# Side-chain changes at a minibinder interface with a pyrophosphokinase

The starting design is a helical minibinder of 93 residues, modelled against 2-amino-4-hydroxy-6-hydroxymethyldihydropteridine pyrophosphokinase from Oceanispirochaeta.

Target sequence: MNSYLGVGSNLDPKKNIKLALKELINQGFSIQKVSTHYRTEPLKHKENPSYINGIWCLNEYSGSRSSLKDILKNIETKCGRIRTDDPYSSRTLDLDIILHRDYISPDILTREFIFVPLLEIAPNLKLPGLGKLNACAAPSDRQRMQPLSDFTNELRRMIHE

Starting binder sequence: MTREEIKEEMSRLLEEVMELLESGRVDEAEAKVRRALEEVRSSGPGRGSPIGRLAIRLLFILLLLIQIYRNRDDDDEDDVDRLVRAFRRELDD

In silico complex, binder last:
């Protein structure tokens, strides 16, 4: 079963997302697909810079959610993440587990910047114990999510090197 | 059933599910939600409609809440609050 990561950054986002993808590949992860990446507006603290968000599909990772989370935290640290108590502060890089084994992130049902790109690369995705994600997807407001085609193509080339 | 009637039913269902979950009656909460999901899926006019998709999404949020309560020691401490807030936002739309 594939795992899905949510990727986000609003500080040097193109640079930091590329560094994160490269590091994940260097650690031996097989990346099956990269979704379209979007520029998105912050939900709160509108003074914060806009985000780039996307979804990465990992081929077969047999480790636990806890071990994957530790690996992702290490990559976030290498990309200069500074942790704060404000969840809406500027972020150099966020790598979140969206779906791994039977773990399902709450964001999968509730955040456009998660379920829109996720359904792009996995349109028939079944959520363990729930059902098909496409059975409940709401129409998205694409005006809040602007596709970055050139950047997306750059990332897709990286996973084929 | 009207959009407002579905929202009223889903609001009551959230309260009942949360009471059961807080009381440790996780299997009863799940059975209640799955019965509701079966009813939505077997009703002909609602399945692919915006109202039917809303009902399924709300029920999926409840099933996810139930999964979090079953796992007891989930390090994602804010997930319950996020799901309850998301559920209530859907009711206000």
């Amino acid at each position: 079963m594939n795992s899905y990561l949510g990727v986000g950054s609003n500080l040097d986002p193109k640079k930091n997302i590329k560094l994160a993808l490269k590091e994940l590949i260097n650690q031996g992860f097989s990346i099956q697909k990269v979704s379209t990446h979007y520029r998105t507006e912050p939900l709160k603290h509108k003074e914060n810079p806009s985000y780039i968000n996307g979804i990465w599909c990992l081929n077969e990772y047999s480790g636990s959610r806890s071990s994957l989370k530790d690996i992702l935290k290490n990559i976030e640290t290498k990309c200069g993440r500074i942790r704060t108590d404000d969840p809406y502060s500027s972020r150099t890089l966020d790598l979140d587990i969206i779906l791994h084994r039977d773990y399902i992130s709450p964001d999968i049902l509730t955040r456009e910047f998660i379920f829109v790109p996720l359904l792009e690369i996995a349109p028939n995705l079944k959520l363990p114990g729930l059902g098909k994600l496409n059975a409940c997807a709401a129409p998205s407001d694409r005006q809040r999510m602007q596709p970055l085609s050139d950047f997306t193509n750059e990332l897709r080339r990286m996973i084929h090197e | 059933m009207t959009r407002e009637e579905i929202k009223e039913e889903m609001s009551r269902l959230l309260e009942e599910v949360m009471e059961l979950l807080e009381s440790g009656r996780v299997d009863e909460a799940e059975a209640k939600v799955r019965r509701a999901l079966e009813e939505v899926r077997s009703s002909g006019p609602g399945r692919g409609s915006p109202i039917g998709r809303l009902a399924i999404r709300l029920l999926f949020i409840l099933l996810l809440l139930i999964q979090i309560y079953r796992n007891r020691d989930d390090d994602d401490e804010d997930d319950v609050d996020r799901l309850v807030r998301a559920f209530r936002r859907e009711l206000d739309d």

The binder lays its third and fourth helices across a surface formed mostly by loops. On helix 3, Phe60, Ile61, Leu63 and Leu64 cover a hydrophobic patch comprising target Ile104, Leu109, Leu130 and Cys136. Helix 4 rests over target Pro106, with a salt bridge alongside from binder Arg82 to target Asp107. All structures and binding effects here are computed, and only experiments could confirm them.

Each mutant alters the binder of the running best, initially the starting design, and is compared with it.

## Phe60Met + Leu64Met

Phe60Met + Leu64Met is predicted to destabilize the complex. Met60 loses the ring's contact with target Gly131, while Met64 reaches beyond target Ile104 to Leu109 and Leu130. Ordering two flexible methionines may cost more than the extra reach returns, although their effects cannot be separated.

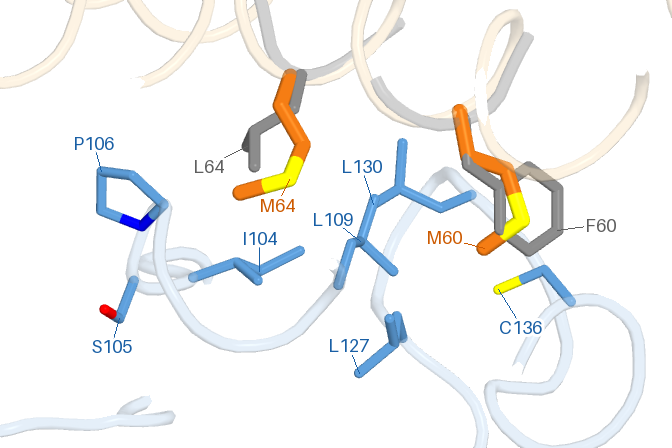
Phe60Met + Leu64Met, with old side chains in gray, new ones in orange and target residues, including Ile104, Leu109 and Leu130, in blue. Only one of the repeated predictions is pictured each time, with dashes for its possible hydrogen bonds; the text goes by what most predictions agree on, which may be fewer bonds.

## Phe60Ile + Asp74Tyr

Predicted affinity falls with Phe60Ile + Asp74Tyr. Ile60 also misses target Gly131, and neighbouring binder Ile56 and Ile61 lose their packing. Loop position 74 makes no lasting target contact with either side chain, which suggests, without proving, that the cost lies in helix 3.

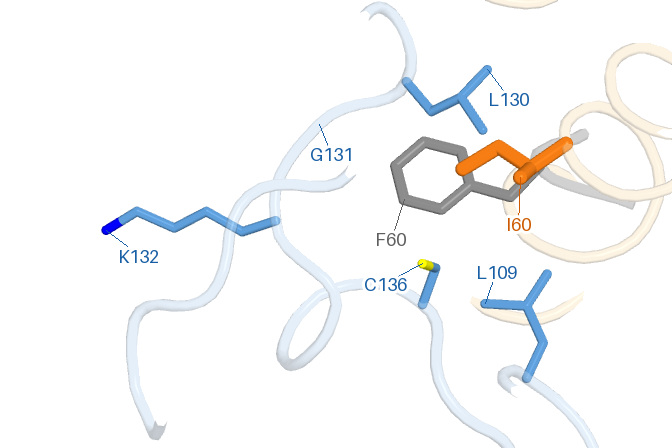
Phe60Ile beside target Leu109, Leu130, Gly131 and Cys136.

## Phe60Met + Leu63Ile

The Phe60Met + Leu63Ile mutant scores far below the running best. Ile63 still meets target Leu130, but Met60 lacks the contact with target Gly131, and binder Gln67 loses its hydrogen bond to the backbone of target Pro128. The β-branched isoleucine may suit the helix less well, though neither mutation is tested alone.

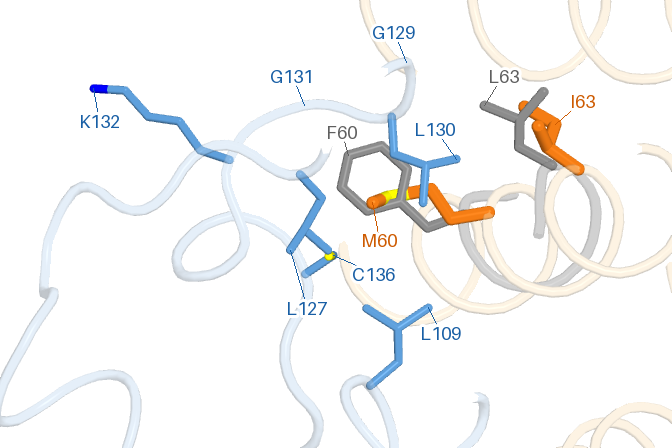
Phe60Met + Leu63Ile near target Leu109, Leu130 and Cys136.

## Ile61Val

Ile61Val lowers predicted affinity. Both side chains lie against target Leu109, so the contacts offer no clear explanation. Valine, shorter by one carbon, may bury that leucine less completely.

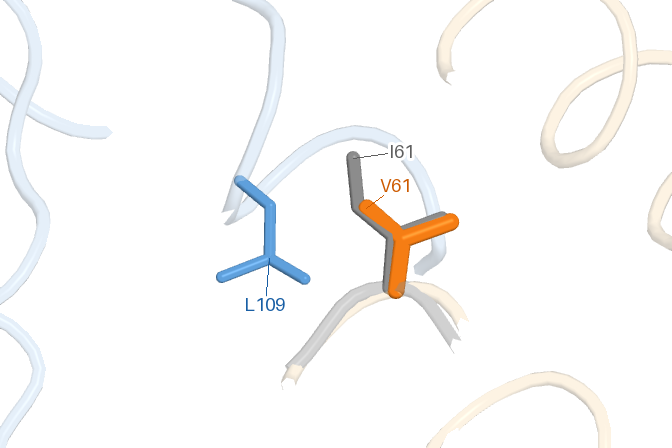
Ile61Val facing target Leu109.

## Ile56Leu

Ile56Leu scores level with the running best and is not retained. On helix 3, isoleucine rests against target Cys136, whereas leucine only grazes it and Ala135. This packing may matter little, or a new hydrogen bond from binder Arg41 to the backbone of target Leu130 may compensate.

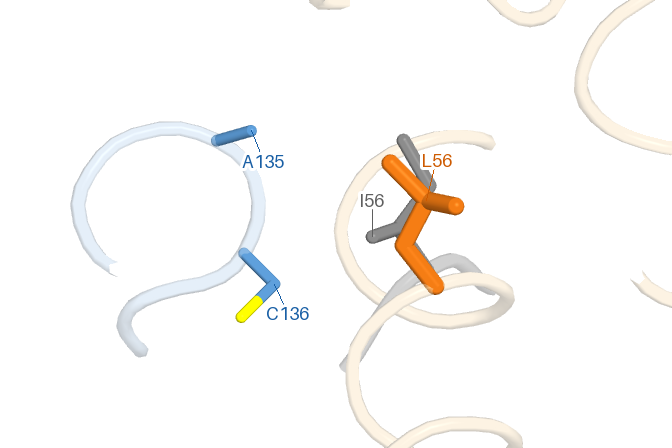
Ile56Leu next to target Ala135 and Cys136.

## Arg82Tyr

Predicted affinity is essentially unchanged by Arg82Tyr, so arginine stays. Tyrosine remains against target Pro106 and trades the salt bridge for hydrogen bonds to target Asp107, Thr110 and Arg111. The new polar contacts appear roughly to repay the lost charge pair.

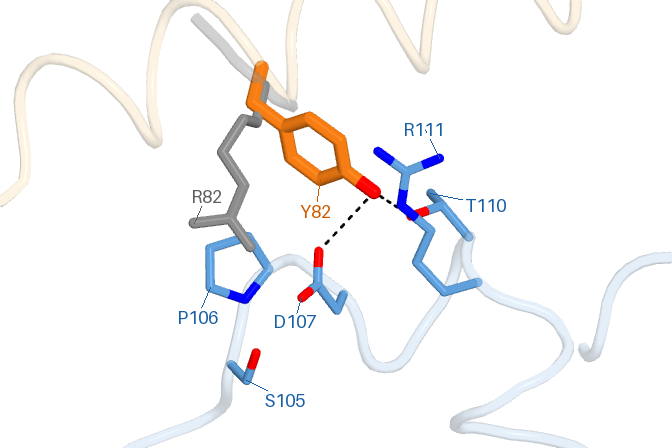
Arg82Tyr among target Pro106, Asp107, Thr110 and Arg111.

## Arg57Val

Arg57Val is predicted to destabilize the complex severely. Arginine extends from helix 3 to lie along target Cys136 and hydrogen-bond to its backbone, whereas valine meets only target Ala138. Binder Phe60 and Ile61 also lose contact with target Leu109, suggesting that the short side chain unsettles the wider patch.

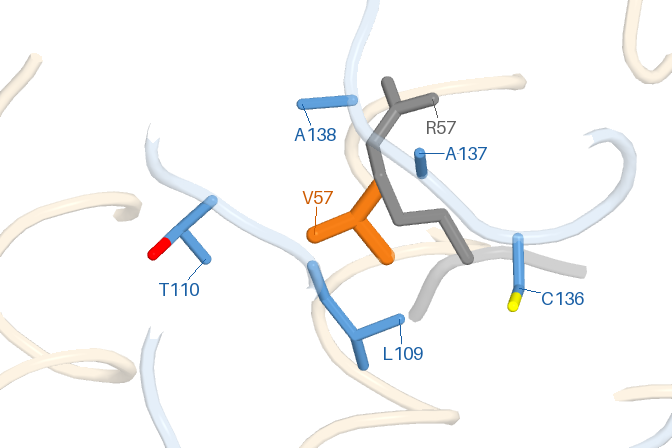
Arg57Val with target Leu109, Cys136 and Ala138.

## Asp79Phe

The Asp79Phe mutant scores below the running best. On helix 4, aspartate touches target Pro106, and phenylalanine adds target Arg65 and Tyr103. The broader contact may be outweighed by removing a negative charge near that arginine, or by the separation of binder Ile61 from target Leu109.

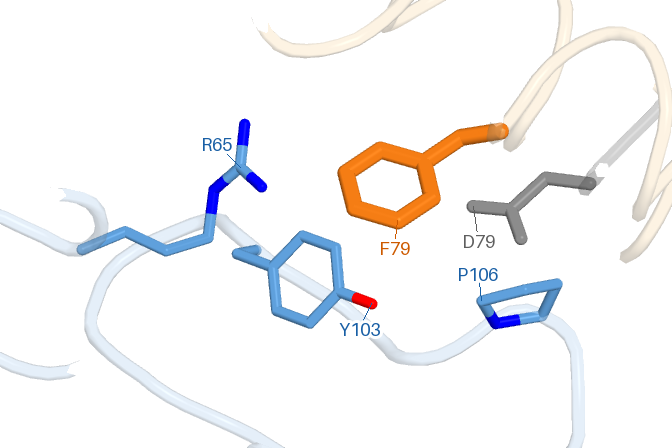
Asp79Phe beside target Arg65, Tyr103 and Pro106.

## Arg53Ile

Arg53Ile leaves predicted affinity about where it was and is not carried forward. This helix 3 position exchanges hydrogen bonds to the backbone of target Asn134 and Ala137 for nonpolar contact with Cys136 and Ala138. Either kind of interaction seems to serve here.

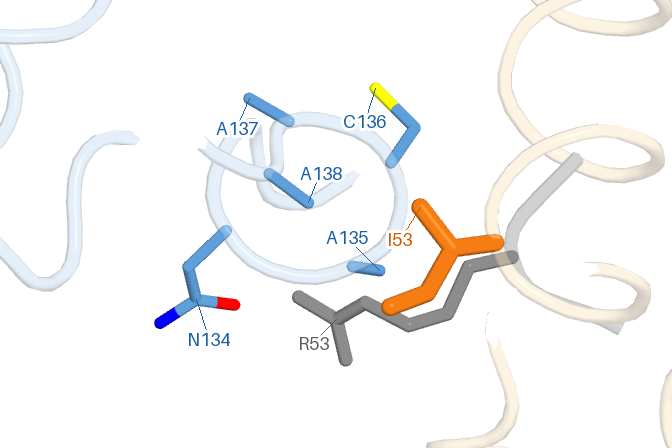
Arg53Ile along the target segment from Asn134 to Ala138.

## Phe60His

With Phe60His, predicted affinity falls. Histidine keeps contact with target Cys136 but gives up Leu109, Leu130 and Gly131. In this design, the smaller, more polar ring probably covers the target's leucines less effectively.

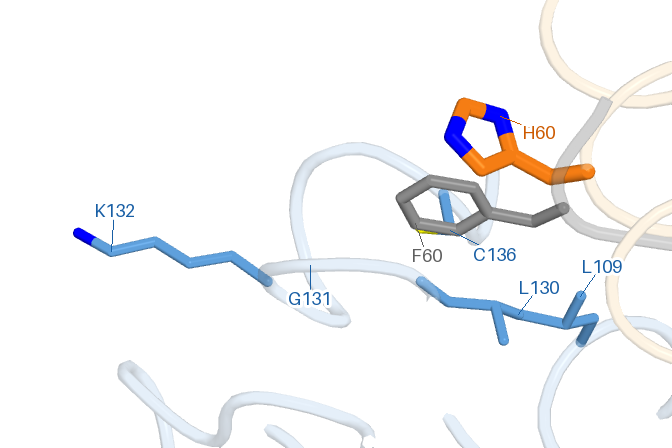
Phe60His near target Leu109, Leu130, Gly131 and Cys136.

## Arg82Lys + Leu83Ser

Predicted affinity falls sharply for Arg82Lys + Leu83Ser. Lysine preserves the salt bridge to target Asp107, but serine scarcely reaches target Pro106, which leucine had covered. Lost hydrophobic burial under helix 4 is a plausible cause, although the pair does not isolate it.

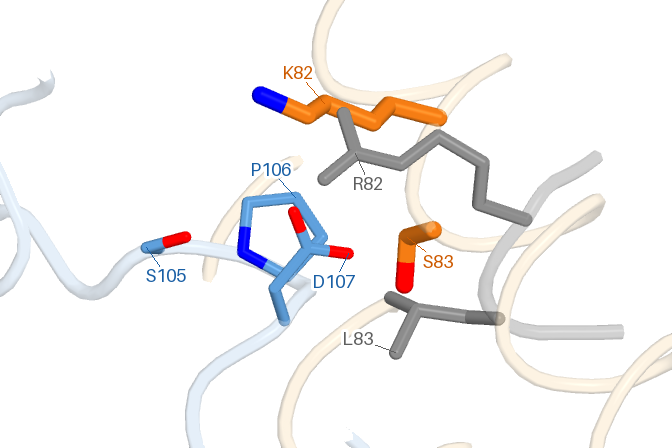
Arg82Lys + Leu83Ser with target Ser105, Pro106 and Asp107.

## Gln67Tyr

Gln67Tyr is predicted to stabilize the complex, and this mutant becomes the running best. Glutamine, on helix 3, offers a hydrogen bond to the backbone of target Pro128. Tyrosine bonds instead to the backbone of target Asp102 and nestles against Asp102, Ile104, Pro128 and Leu130. Its advantage probably lies in extending the hydrophobic interface while keeping a polar anchor. Elsewhere, binder Ile68 gains contact with target Pro106, and binder Arg53 releases its bonds to the target backbone.

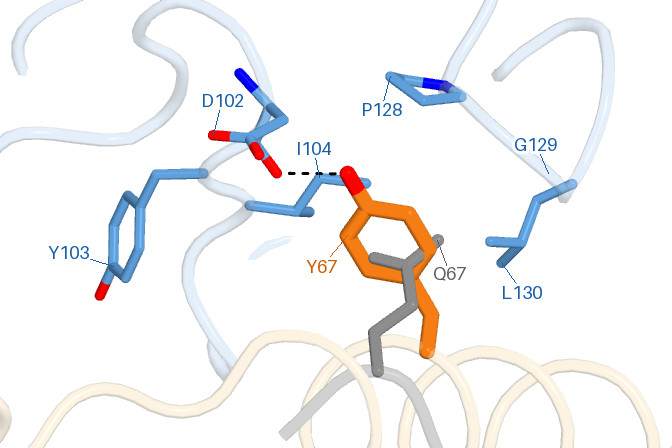
Gln67Tyr among target Asp102, Ile104, Pro128 and Leu130.

## Tyr67Arg + Asp76Val

Tyr67Arg + Asp76Val scores below the new running best. Arg67 hydrogen-bonds to the backbone of target Asp102 and Pro128 but lacks the ring's packing. In the binder loop, Val76 forfeits a salt bridge to target Arg65 and contact with target Tyr103. The binder also shifts position, and either mutation could contribute.

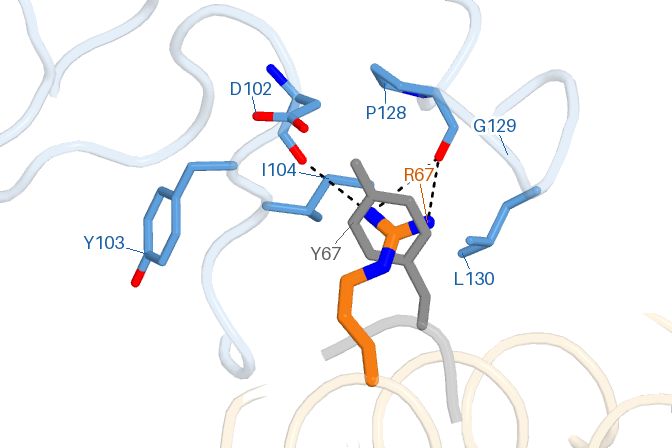
Tyr67Arg beside target Asp102, Ile104 and Pro128.

## Leu63Asp + Arg89His

Leu63Asp + Arg89His is predicted to destabilize the complex greatly. Asp63 stays against target Leu130, placing a carboxylate on a nonpolar surface, while His89 removes a positive charge on helix 4 near target Arg111. The cost of stripping water from aspartate likely exceeds any relief of repulsion.

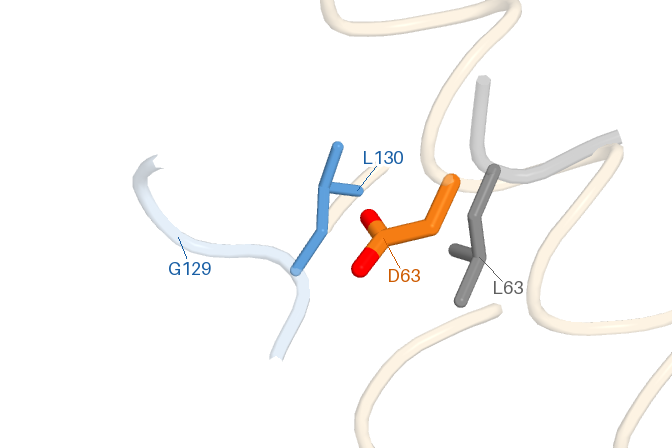
Leu63Asp next to target Gly129 and Leu130.

## Arg57Tyr + Ile61Arg

The Arg57Tyr + Ile61Arg mutant scores about the same as the running best and is set aside. By this stage, Arg57 only brushes target Ala138, whereas tyrosine engages Leu109, Ala137 and Ala138. Arg61 keeps isoleucine's contact with target Thr110 and adds Leu109. Losses elsewhere, including the contact of binder Leu63 with target Leu130, may cancel these gains.

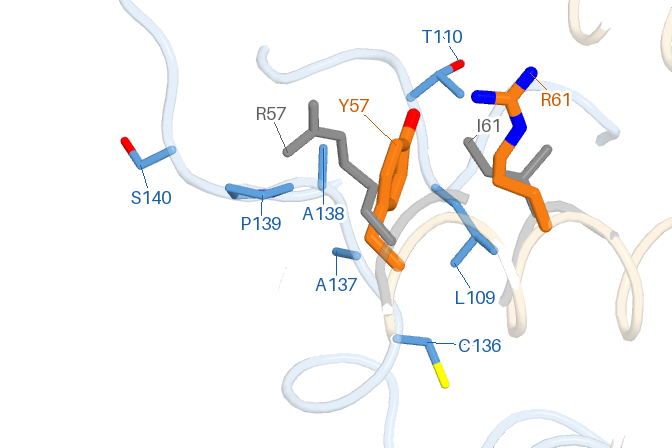
Arg57Tyr + Ile61Arg near target Leu109, Thr110, Ala137 and Ala138.

## Phe60Asn + Val80Tyr

Predicted affinity rises with Phe60Asn + Val80Tyr, and both mutations join Tyr67 in the running best. In the parent design, Phe60 contacts only target Cys136, as asparagine now does, so the ring may have become dispensable. Position 80, on helix 4, has no persistent target partner before or after.

The benefit may be indirect: binder Arg41 gains a hydrogen bond to the backbone of target Ala135, and binder Arg57 settles against target Phe115 and Ala137. Neither mutation can be credited alone.

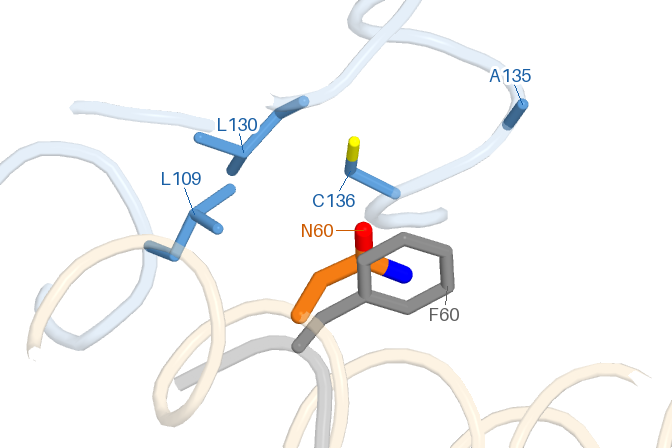
Phe60Asn with target Leu109, Leu130, Ala135 and Cys136.

## Leu64Ala + Arg89Thr

Leu64Ala + Arg89Thr is predicted to destabilize the complex. Leucine's packing against target Ile104 gives way to glancing contacts, and the newly gained interactions of binder Arg41 and Arg57 disappear. Thr89 removes the like charge near target Arg111, but any benefit is probably outweighed by the space alanine leaves unfilled.

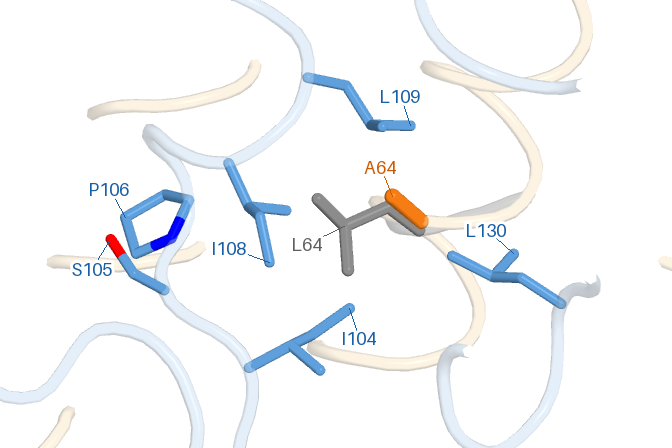
Leu64Ala facing target Ile104, Leu109 and Leu130.

## Arg41Trp

Arg41Trp makes little difference to predicted affinity and is not kept. On helix 2, tryptophan replaces the hydrogen bond to the backbone of target Ala135 with a faint touch, suggesting that this bond contributes little by itself.

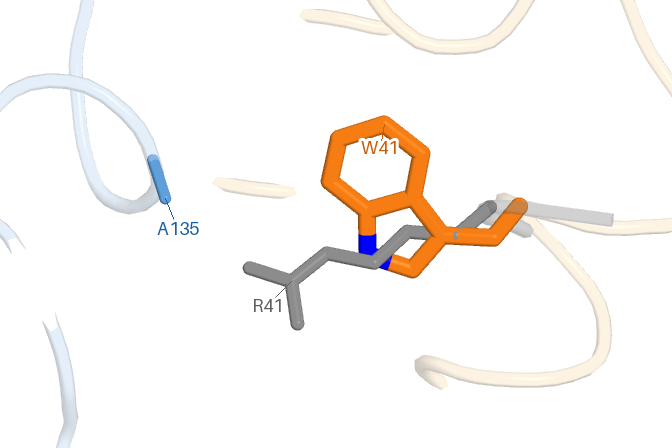
Arg41Trp beside target Ala135.

## Gln67Tyr + Phe60Asn + Val80Tyr

The best design overall carries these three mutations and scores far above the starting design, with a confidently predicted interface.

Final binder sequence: MTREEIKEEMSRLLEEVMELLESGRVDEAEAKVRRALEEVRSSGPGRGSPIGRLAIRLLNILLLLIYIYRNRDDDDEDDYDRLVRAFRRELDD

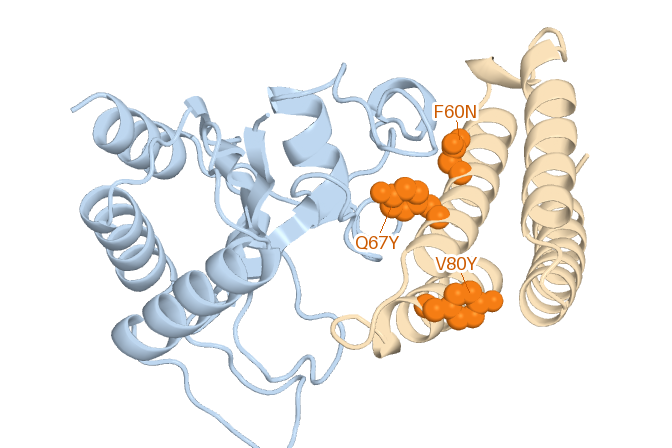
The whole final complex, with the target in pale blue, the binder in pale orange and side chains that differ from the start as orange spheres.

The predictions favor a binder that covers the target's nonpolar loop residues while hydrogen-bonding to exposed backbone. Tyrosine at binder position 67 does both and is the only mutation that raises predicted affinity on its own. The results also support leucines at 63, 64 and 83, facing target Leu130, Ile104 and Pro106 respectively, although that evidence comes from paired mutations. Binder positions 57 and 61 favor side chains larger than valine. Position 60 appears to depend on context: phenylalanine is preferred in the starting design, while asparagine serves alongside Tyr67 and Tyr80.

Around this core, the predictions favor keeping binder Asp76 and Asp79 near target Arg65 and Tyr103, with a salt-bridge or hydrogen-bond partner for target Asp107 at binder position 82. Binder positions 41, 53 and 56 tolerate the replacements tried. The changes they disfavor are shortening the interface leucines, placing a negative charge against target Leu130, and exchanging the binder's interface aspartates for hydrophobic residues, even where this adds contacts.